The starting design was a nanobody modelled against an ABM domain-containing protein from Sphingomonadales. It sat across a helical stretch of the target, with CDR2 reaching toward the C-terminal tail and CDR3 toward a neighbouring strand. All structures and binding effects here are computed estimates that experiments would have to confirm.

Target sequence: MLTVLLIGRIKPGRELEFEKKIADLFRLVSEEPGCHGVTWGLTEVPGQYALIERYADSAALLAHRTSSHMKEHGPSLSELFDGSPTIVRFIENGDLLA

Starting nanobody, numbered sequentially rather than by an antibody scheme: QVQLQESGGGLVQAGGSLRLSCAASGRTSSLLAQGWFRQAPGKEREFVTAIDVRAGTANYADSVKGRFTISRDNAKNTAYLQMNSLKPEDTAVYYCAGLAPDPRNPNALIIYWGQGTQVTVSS

Here is the predicted structure of the unmutated complex.
């Protein structure tokens, strides 16, 4: 199980737009055969969101990144971030590079 | 950087079989996955299949499930795509892809692409 954790701030005034877009996009992502779950939410820092995406493996992640819904909706969602988000990837109870 | 080189494309009759190869070179120790995409004339490039380099597990598009098989020879850093029961709608340029961390920004992932190999399935 490969997990993607993203933490990022949304441009001031664009938070509701982000929430609508991420809710719709994550519904589509959750339907991917290789996706084992997605979730998002606000952190205690104003305007900062956390996104968690769980994939079967890196092949499933490659399929996800190249899916039609990510191609169609990803850029407009990415534009809403205020700066570059922090993204980490890990294997549950394992080593990503082992 | 990672370089990808496809081979094995060609012309085959419907119902036939073909095997593609994708040799990876360069910084291959950072590869997370290798896969195959295809692009028919006038259409967007679409996902076909991918294999996790370490786990060896595969993911397939619904349109090829049961007919195509991806495998990998880890010693050669080469992925193979066995295509069986080929149909005219499988006609496309097939591109090998590799997923790896961006060497300039390891926080990001980058997709490396091969130059493509033509597969033509005649009826």
């Amino acid at each position: 199980m490969l997990t993607v954790l993203l933490i990022g701030r949304i441009k001031p005034g664009r938070e509701l737009e982000f929430e609508k877009k991420i809710a719709d996009l994550f519904r589509l992502v959750s339907e991917e055969p290789g996706c084992h779950g997605v979730t998002w939410g606000l952190t205690e820092v104003p305007g900062q969101y956390a996104l968690i995406e769980r994939y079967a493996d890196s092949a499933a992640l490659l399929a996800h990144r190249t899916s039609s819904h990510m191609k169609e909706h990803g850029p407009s969602l990415s534009e809403l971030f205020d700066g570059s988000p922090t993204i980490v990837r890990f294997i549950e109870n394992g080593d990503l590079l082992a | 950087q990672v370089q990808l080189q496809e081979s094995g494309g060609g012309l085959v009759q419907a119902g036939g079989s073909l095997r593609l190869s994708c040799a990876a070179s360069g910084r291959t120790s950072s590869l997370l996955a290798q896969g195959w995409f295809r692009q028919a004339p006038g259409k967007e490039r679409e996902f076909v299949t991918a294999i996790d380099v370490r786990a060896g597990t595969a993911n397939y598009a619904d349109s090829v499930k049961g007919r195509f098989t991806i495998s990998r020879d880890n010693a050669k850093n080469t992925a193979y795509l066995q295509m069986n029961s080929l149909k005219p709608e499988d006609t496309a340029v097939y591109y090998c892809a590799g997923l790896a961390p961006d060497p300039r920004n390891p926080n990001a992932l980058i997709i490396y692409w091969g130059q493509g190999t033509q597969v033509t399935v005649s009826s």

The binder's A33, A50, L99 and I111, with framework residues F37 and F47, covered the target helix from S58 to T66. In CDR2, D52 and T57 hydrogen-bonded to target S58 and D57, respectively, while the CDR3 backbone bonded to target R65 and R89. Each variant was made from the best design so far, called the parent.

The first mutation was R54L in CDR2, where the arginine had bonded to the backbone of target L96 and A98 and lain against L97 and A98. The predicted effect was negative. Leucine found no stable contact, and the backbone bond from binder L32 to target S58 disappeared. The tail's exposed backbone probably suits a long hydrogen-bond donor.

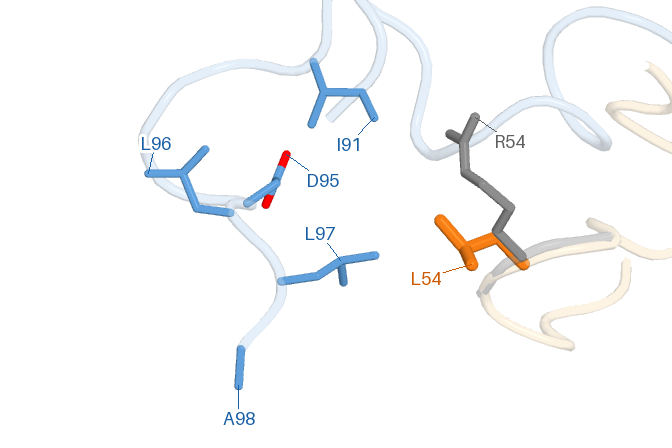
R54L beside target L96, L97 and A98, with the old side chain gray, the new one orange and target residues blue. Each close-up shows one of several predicted models, with close polar atoms joined by dashes; the text follows the consensus of the predictions, so the two can differ.

P101L replaced a CDR3 proline that had no consistent contact with the target. This variant scored above the starting design and became the parent. Leucine packed against target L97, and that hydrophobic pairing presumably outweighed the loss of the binder L32 bond to target S58.

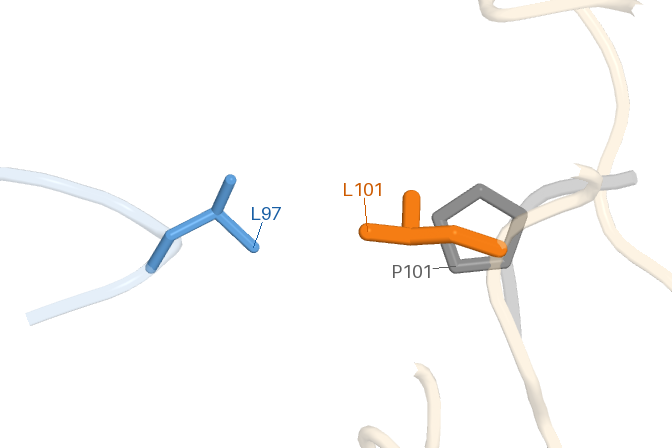
P101L next to target L97.

A50L and L99I came together, changing a CDR2 alanine that rested on target A59 and a CDR3 leucine that covered target L61 and L62. The predicted effect was strongly negative, and the nanobody could not be placed reliably. Extra bulk or shifted branching may have spoiled the fit against the helix, though either mutation could be responsible.

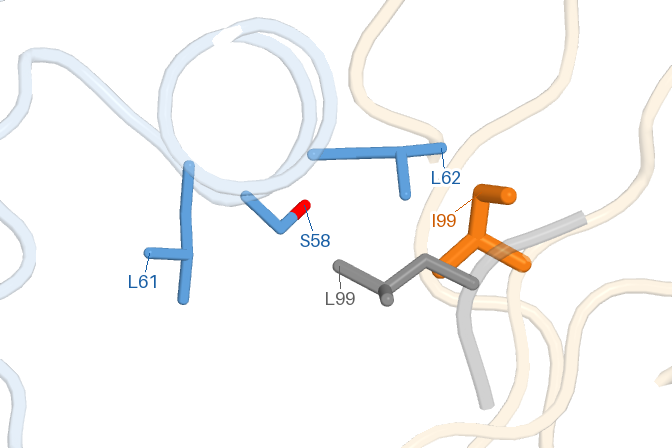
L99I with target S58, L61 and L62.

In CDR2, T57I removed the hydroxyl that bonded to target D57. The variant scored far below the parent. Isoleucine only grazed target D57 and A59, and binder N59 left target A60, although the L32 backbone bond returned. A hydrocarbon side chain was probably a poor neighbour for the carboxylate.

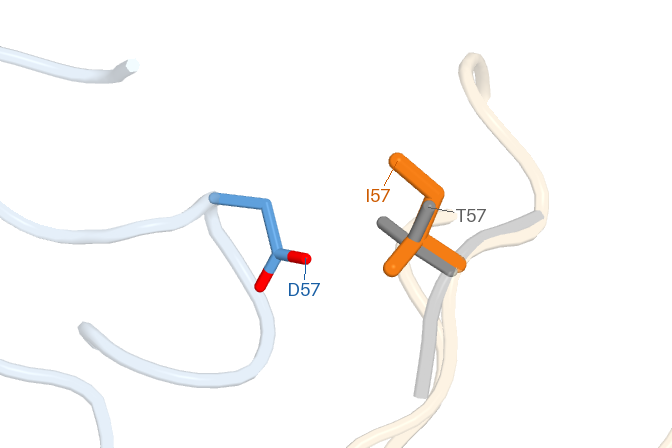
T57I beside target D57.

The next variant paired L32A, at a CDR1 leucine that brushed target S58 and L97, with N59R, at a CDR2 asparagine lying on target A60. It scored below the parent. Arginine covered target A59 and A60, and binder A33 gained target L62, but binder D52 lost a bond to target S58 and L101 came off target L97. Those losses may have mattered more than the added packing.

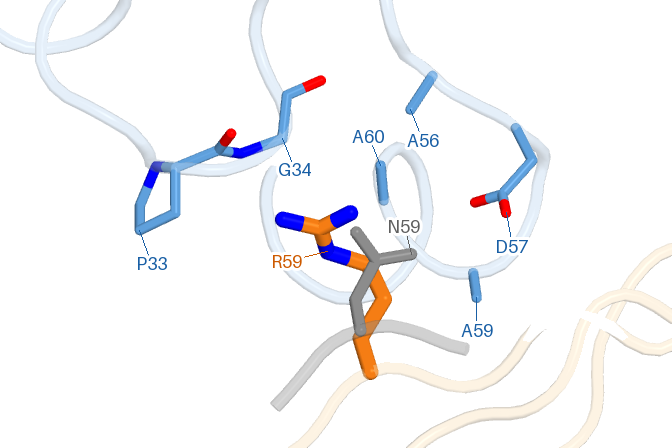
N59R near target D57, A59 and A60.

L32Y and A33F put two aromatic rings into CDR1, replacing the lightly touching leucine and an alanine set against target S58. The predicted effect was large and negative, with no dependable binding arrangement. There may be too little room beside the helix for one or both rings.

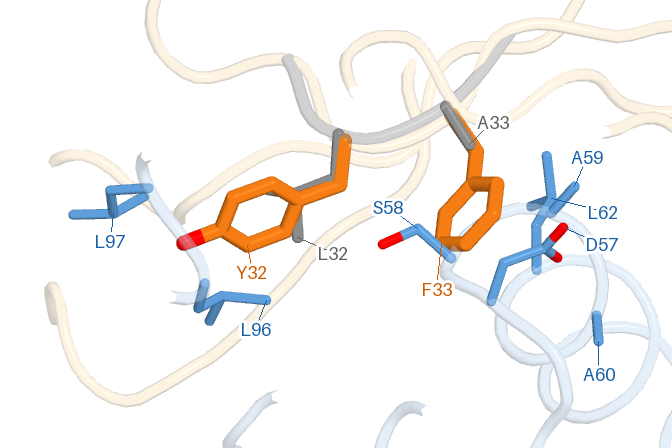
L32Y and A33F laid onto the parent's pose, near target S58, L62, L96 and L97.

A108E and L109R introduced charges into CDR3. The alanine had skimmed target R89, while the leucine packed on it and made a backbone bond to target R65. Together they scored below the parent. That bond survived, but binder R109 now lay close to target R89, a likely repulsion, and E108 made little contact. Packing shifted elsewhere, and binder D52 and P106 each lost a hydrogen bond.

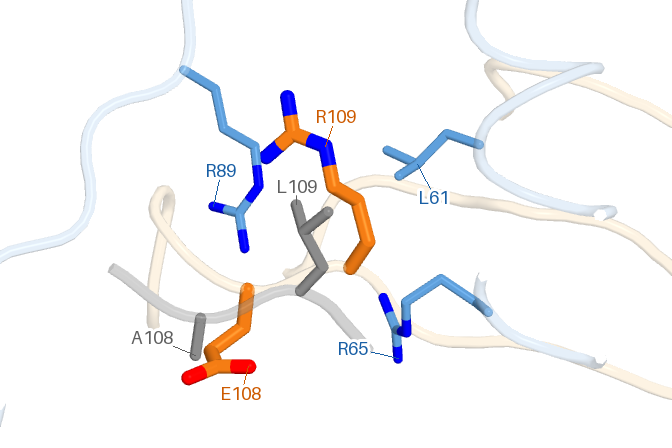
A108E and L109R with target L61, R65 and R89.

L101P restored the proline in place of the leucine on target L97, and N107D changed a CDR3 asparagine whose backbone bonded to target R89. The predicted effect was negative. Aspartate kept the backbone bond without forming a salt bridge, and proline hardly reached target L97. Giving up the leucine's earlier gain could account for the drop alone.

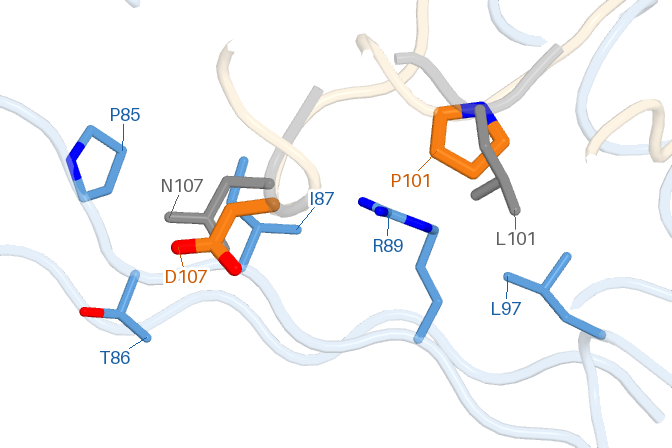
L101P and N107D with target P85, T86, I87, R89 and L97.

R54K and T57N were tried together. In this parent the arginine bonded to the backbone of target L97 and packed on L97 and A98, while the threonine bonded to target D57. The variant fell below the parent in score. Lysine engaged only target A98, by packing and a bond to its backbone, and asparagine lost the D57 bond. Keeping charge and polarity was apparently not enough without the right geometry.

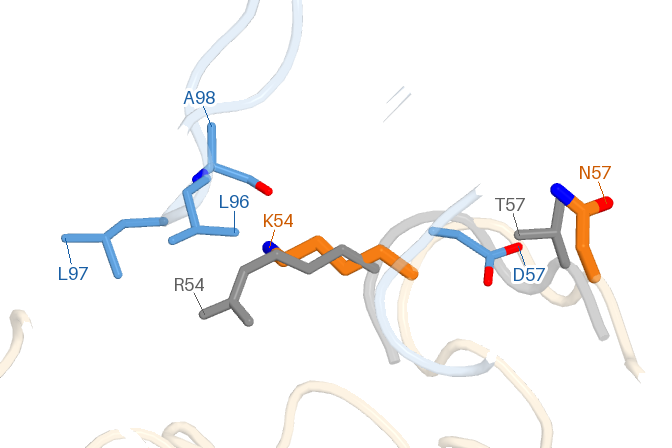
R54K and T57N with target D57, L96, L97 and A98.

R54M exchanged that same tail-binding arginine for a long, uncharged side chain. Here the predicted effect was strongly negative. Methionine packed on target A98 but lost both the packing and the hydrogen bond at L97, suggesting that length could not stand in for the guanidinium group.

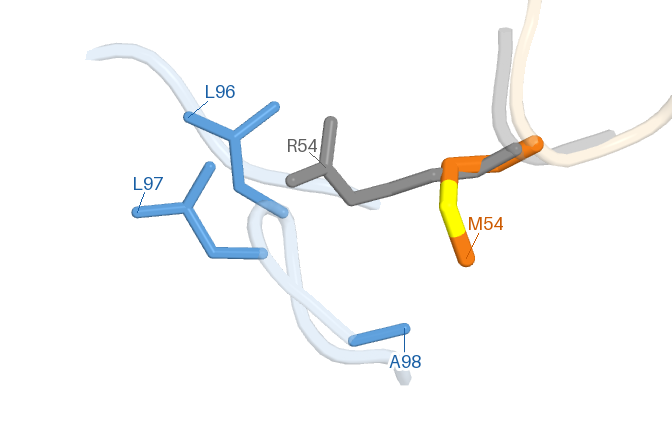
R54M beside target L96, L97 and A98.

D52H changed the CDR2 aspartate that bonded to both the side chain and backbone of target S58, while sitting close to the like charge of target D57. It scored far below the parent and gave no trustworthy pose. The aspartate probably caps the start of the helix, a compact fit that seems worth the nearby repulsion.

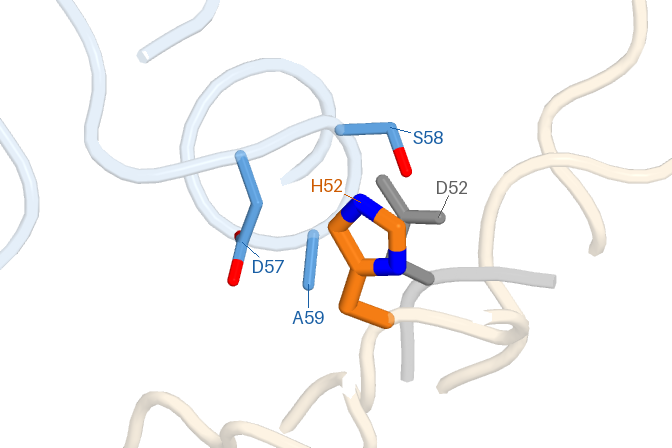
D52H with target D57, S58 and A59.

T57S and A108N altered the threonine bonded to target D57 and the alanine at the fringe of target R89. The predicted effect was positive, and both were carried forward in a new parent. Serine kept the hydrogen bond, asparagine remained peripheral, and binder A33 added packing on target L62. The nanobody may have settled more closely, but neither mutation can be credited alone.

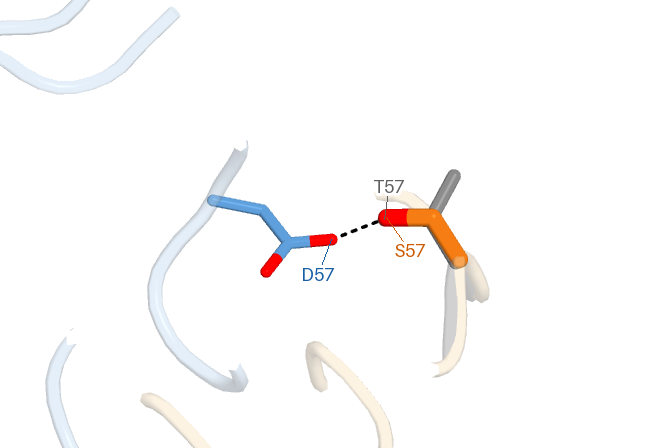
T57S beside target D57.

R54E reversed the charge of the residue that packed on target L97 and bonded to its backbone. The variant scored below the parent. Glutamate touched only target A98, probably because it cannot donate a hydrogen bond to a backbone carbonyl.

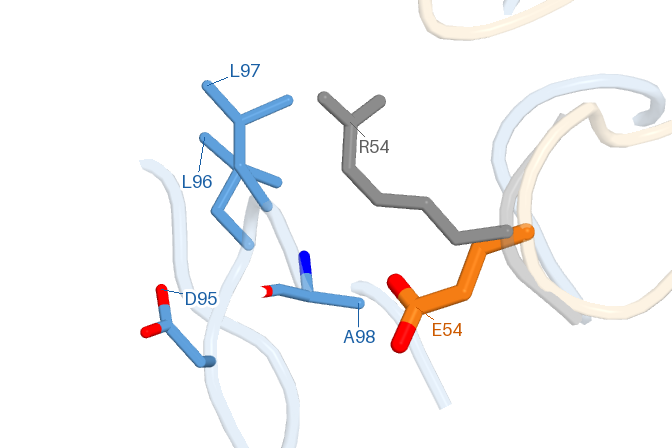
R54E near target D95, L96, L97 and A98.

G35Y enlarged a CDR1 glycine that just reached target L62, while L99V shortened the leucine covering target L61 and L62. The pair had a large negative predicted effect, and no reliable pose emerged. Tyrosine may have crowded the helix, valine may have left it uncovered, or both.

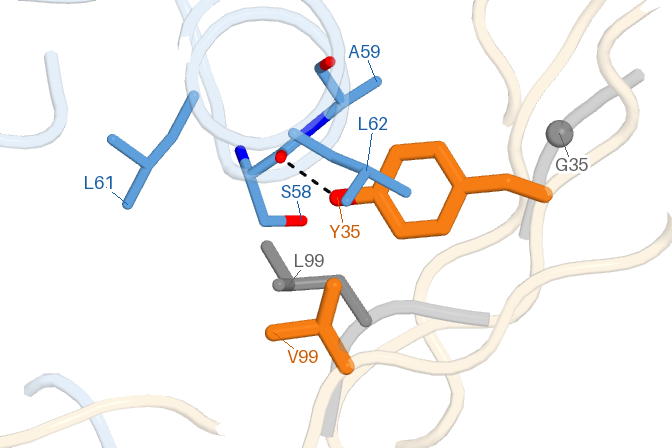
G35Y and L99V with target S58, A59, L61 and L62.

L109W replaced the leucine that, in this parent, packed on target L61 and R89 and bonded through its backbone to R65. It scored far below the parent. Tryptophan nevertheless kept those contacts and added target L2 and L96, with further gains elsewhere. The contacts do not explain the result, although the large ring may have strained the fit.

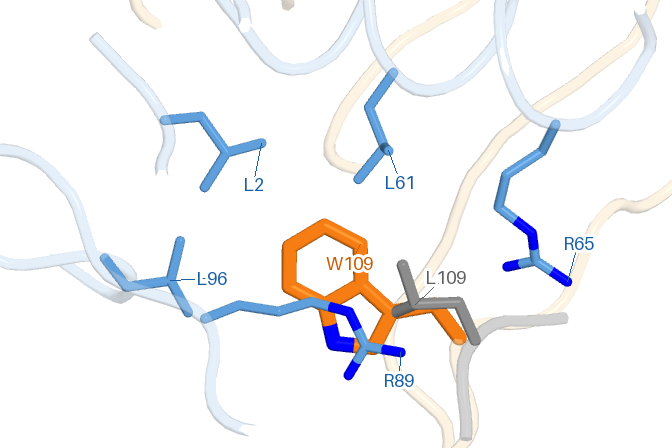
L109W among target L2, L61, R65, R89 and L96.

Q34M in CDR1 and P106Y in CDR3 changed residues that only brushed target L62 and R89, respectively. The variant scored above the parent and replaced it. Methionine remained marginal, but Y106 made a backbone bond to target R89, and binder N107 now packed on target T86 and bonded to the backbone of P85 and I87. Replacing proline may have let the loop settle along the strand, though a contribution from Q34M cannot be excluded.

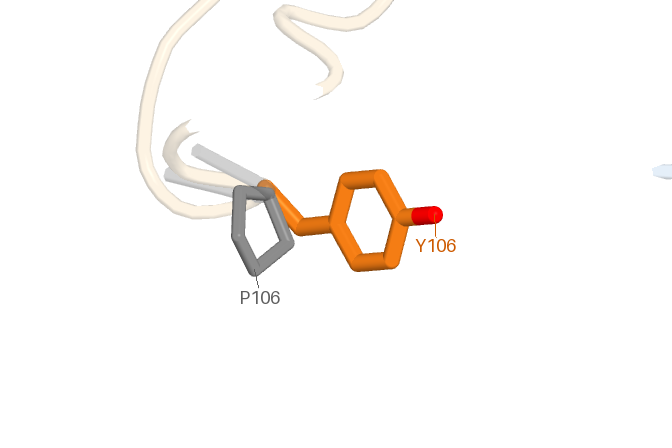
P106Y, with no target residue near enough to be drawn.

L101W and N107E changed the leucine on target L97 and the asparagine now engaging target P85, T86, I87 and R89. The predicted effect was strongly negative. Tryptophan still touched target L97, but binder R54 lost its hold there, and glutamate retained only the backbone bond to target R89. Disruption at both tail and strand probably contributed.

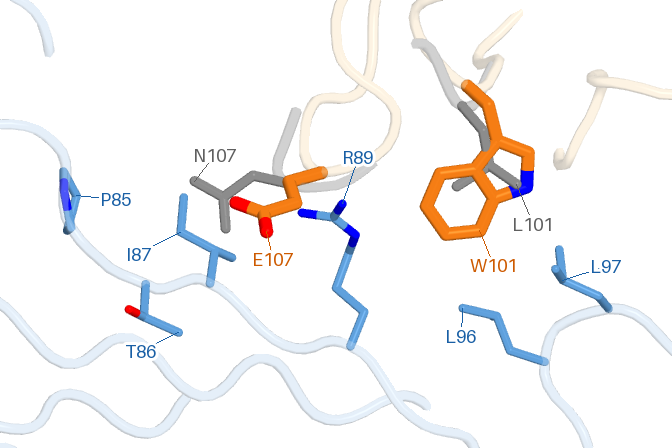
L101W and N107E with target P85, T86, I87, R89 and L97.

L32F and L109F replaced one leucine that grazed target S58 and L97 and another that packed on target R89 and made a backbone bond to R65. The score fell far below the parent's. F109 kept the old contacts, and F32 gained a backbone bond to target S58 and packing on L96. However, binder R54 lost target L97 and D52 lost its packing on target S58, so the added bulk may have displaced CDR2.

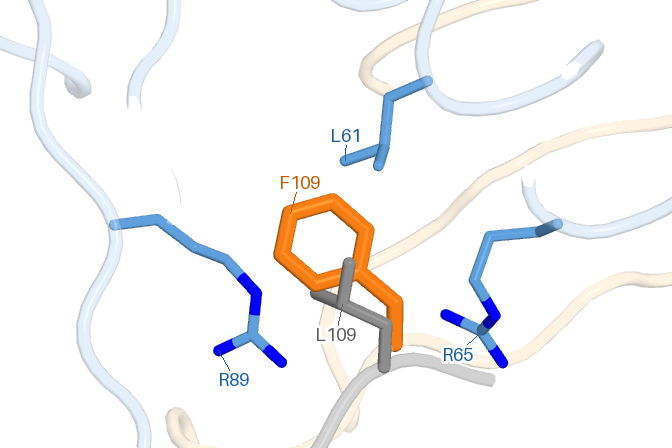
L109F with target L61, R65 and R89.

S57T and N107S changed the serine bonded to target D57 and the asparagine lying along the target strand. The predicted effect was about neutral, and the parent was retained. Threonine kept the D57 bond, while S107 held target I87 and R89 but gave up P85 and T86. Small polar residues seem acceptable at both sites, unless opposing effects cancelled.

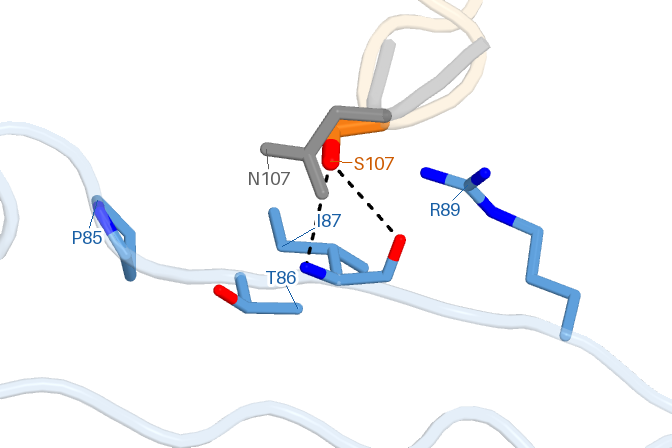
N107S beside target P85, T86, I87 and R89.

The best design overall carried Q34M, T57S, P101L, P106Y and A108N. It scored far above the starting design, with a confidently predicted interface.

Final nanobody: QVQLQESGGGLVQAGGSLRLSCAASGRTSSLLAMGWFRQAPGKEREFVTAIDVRAGSANYADSVKGRFTISRDNAKNTAYLQMNSLKPEDTAVYYCAGLALDPRNYNNLIIYWGQGTQVTVSS

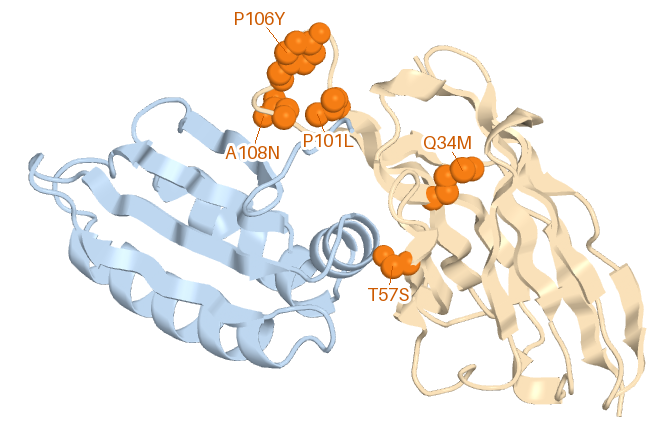
The final complex, with the target pale blue, the binder pale orange and the side chains that differ from the start shown as orange spheres.

Against this target, the predictions favored a close hydrophobic fit over the helix, flanked by well-placed hydrogen bonds. On the helix, that meant small residues at binder positions 33, 35 and 50 and leucine at 99, supported by F37, F47, I111 and W113, although the small residues and L99 were only ever changed in pairs. At the helix's start, they favored D52 against target S58 and a serine or threonine at 57 for target D57. The tail was best served by R54 and L101, both engaging target L97. Along the strand, they favored CDR3 backbone bonds to target R89, asparagine or serine at 107 for target I87, and leucine at 109.

The predictions argued against replacing R54 or D52, losing the hydroxyl at 57, or adding aromatic bulk at 109. More tentatively, they disfavored large rings in CDR1 or at 101, acidic residues at 107, and positive charge beside target R89. Extra contacts alone did not ensure better predicted binding, especially when existing hydrogen bonds were lost.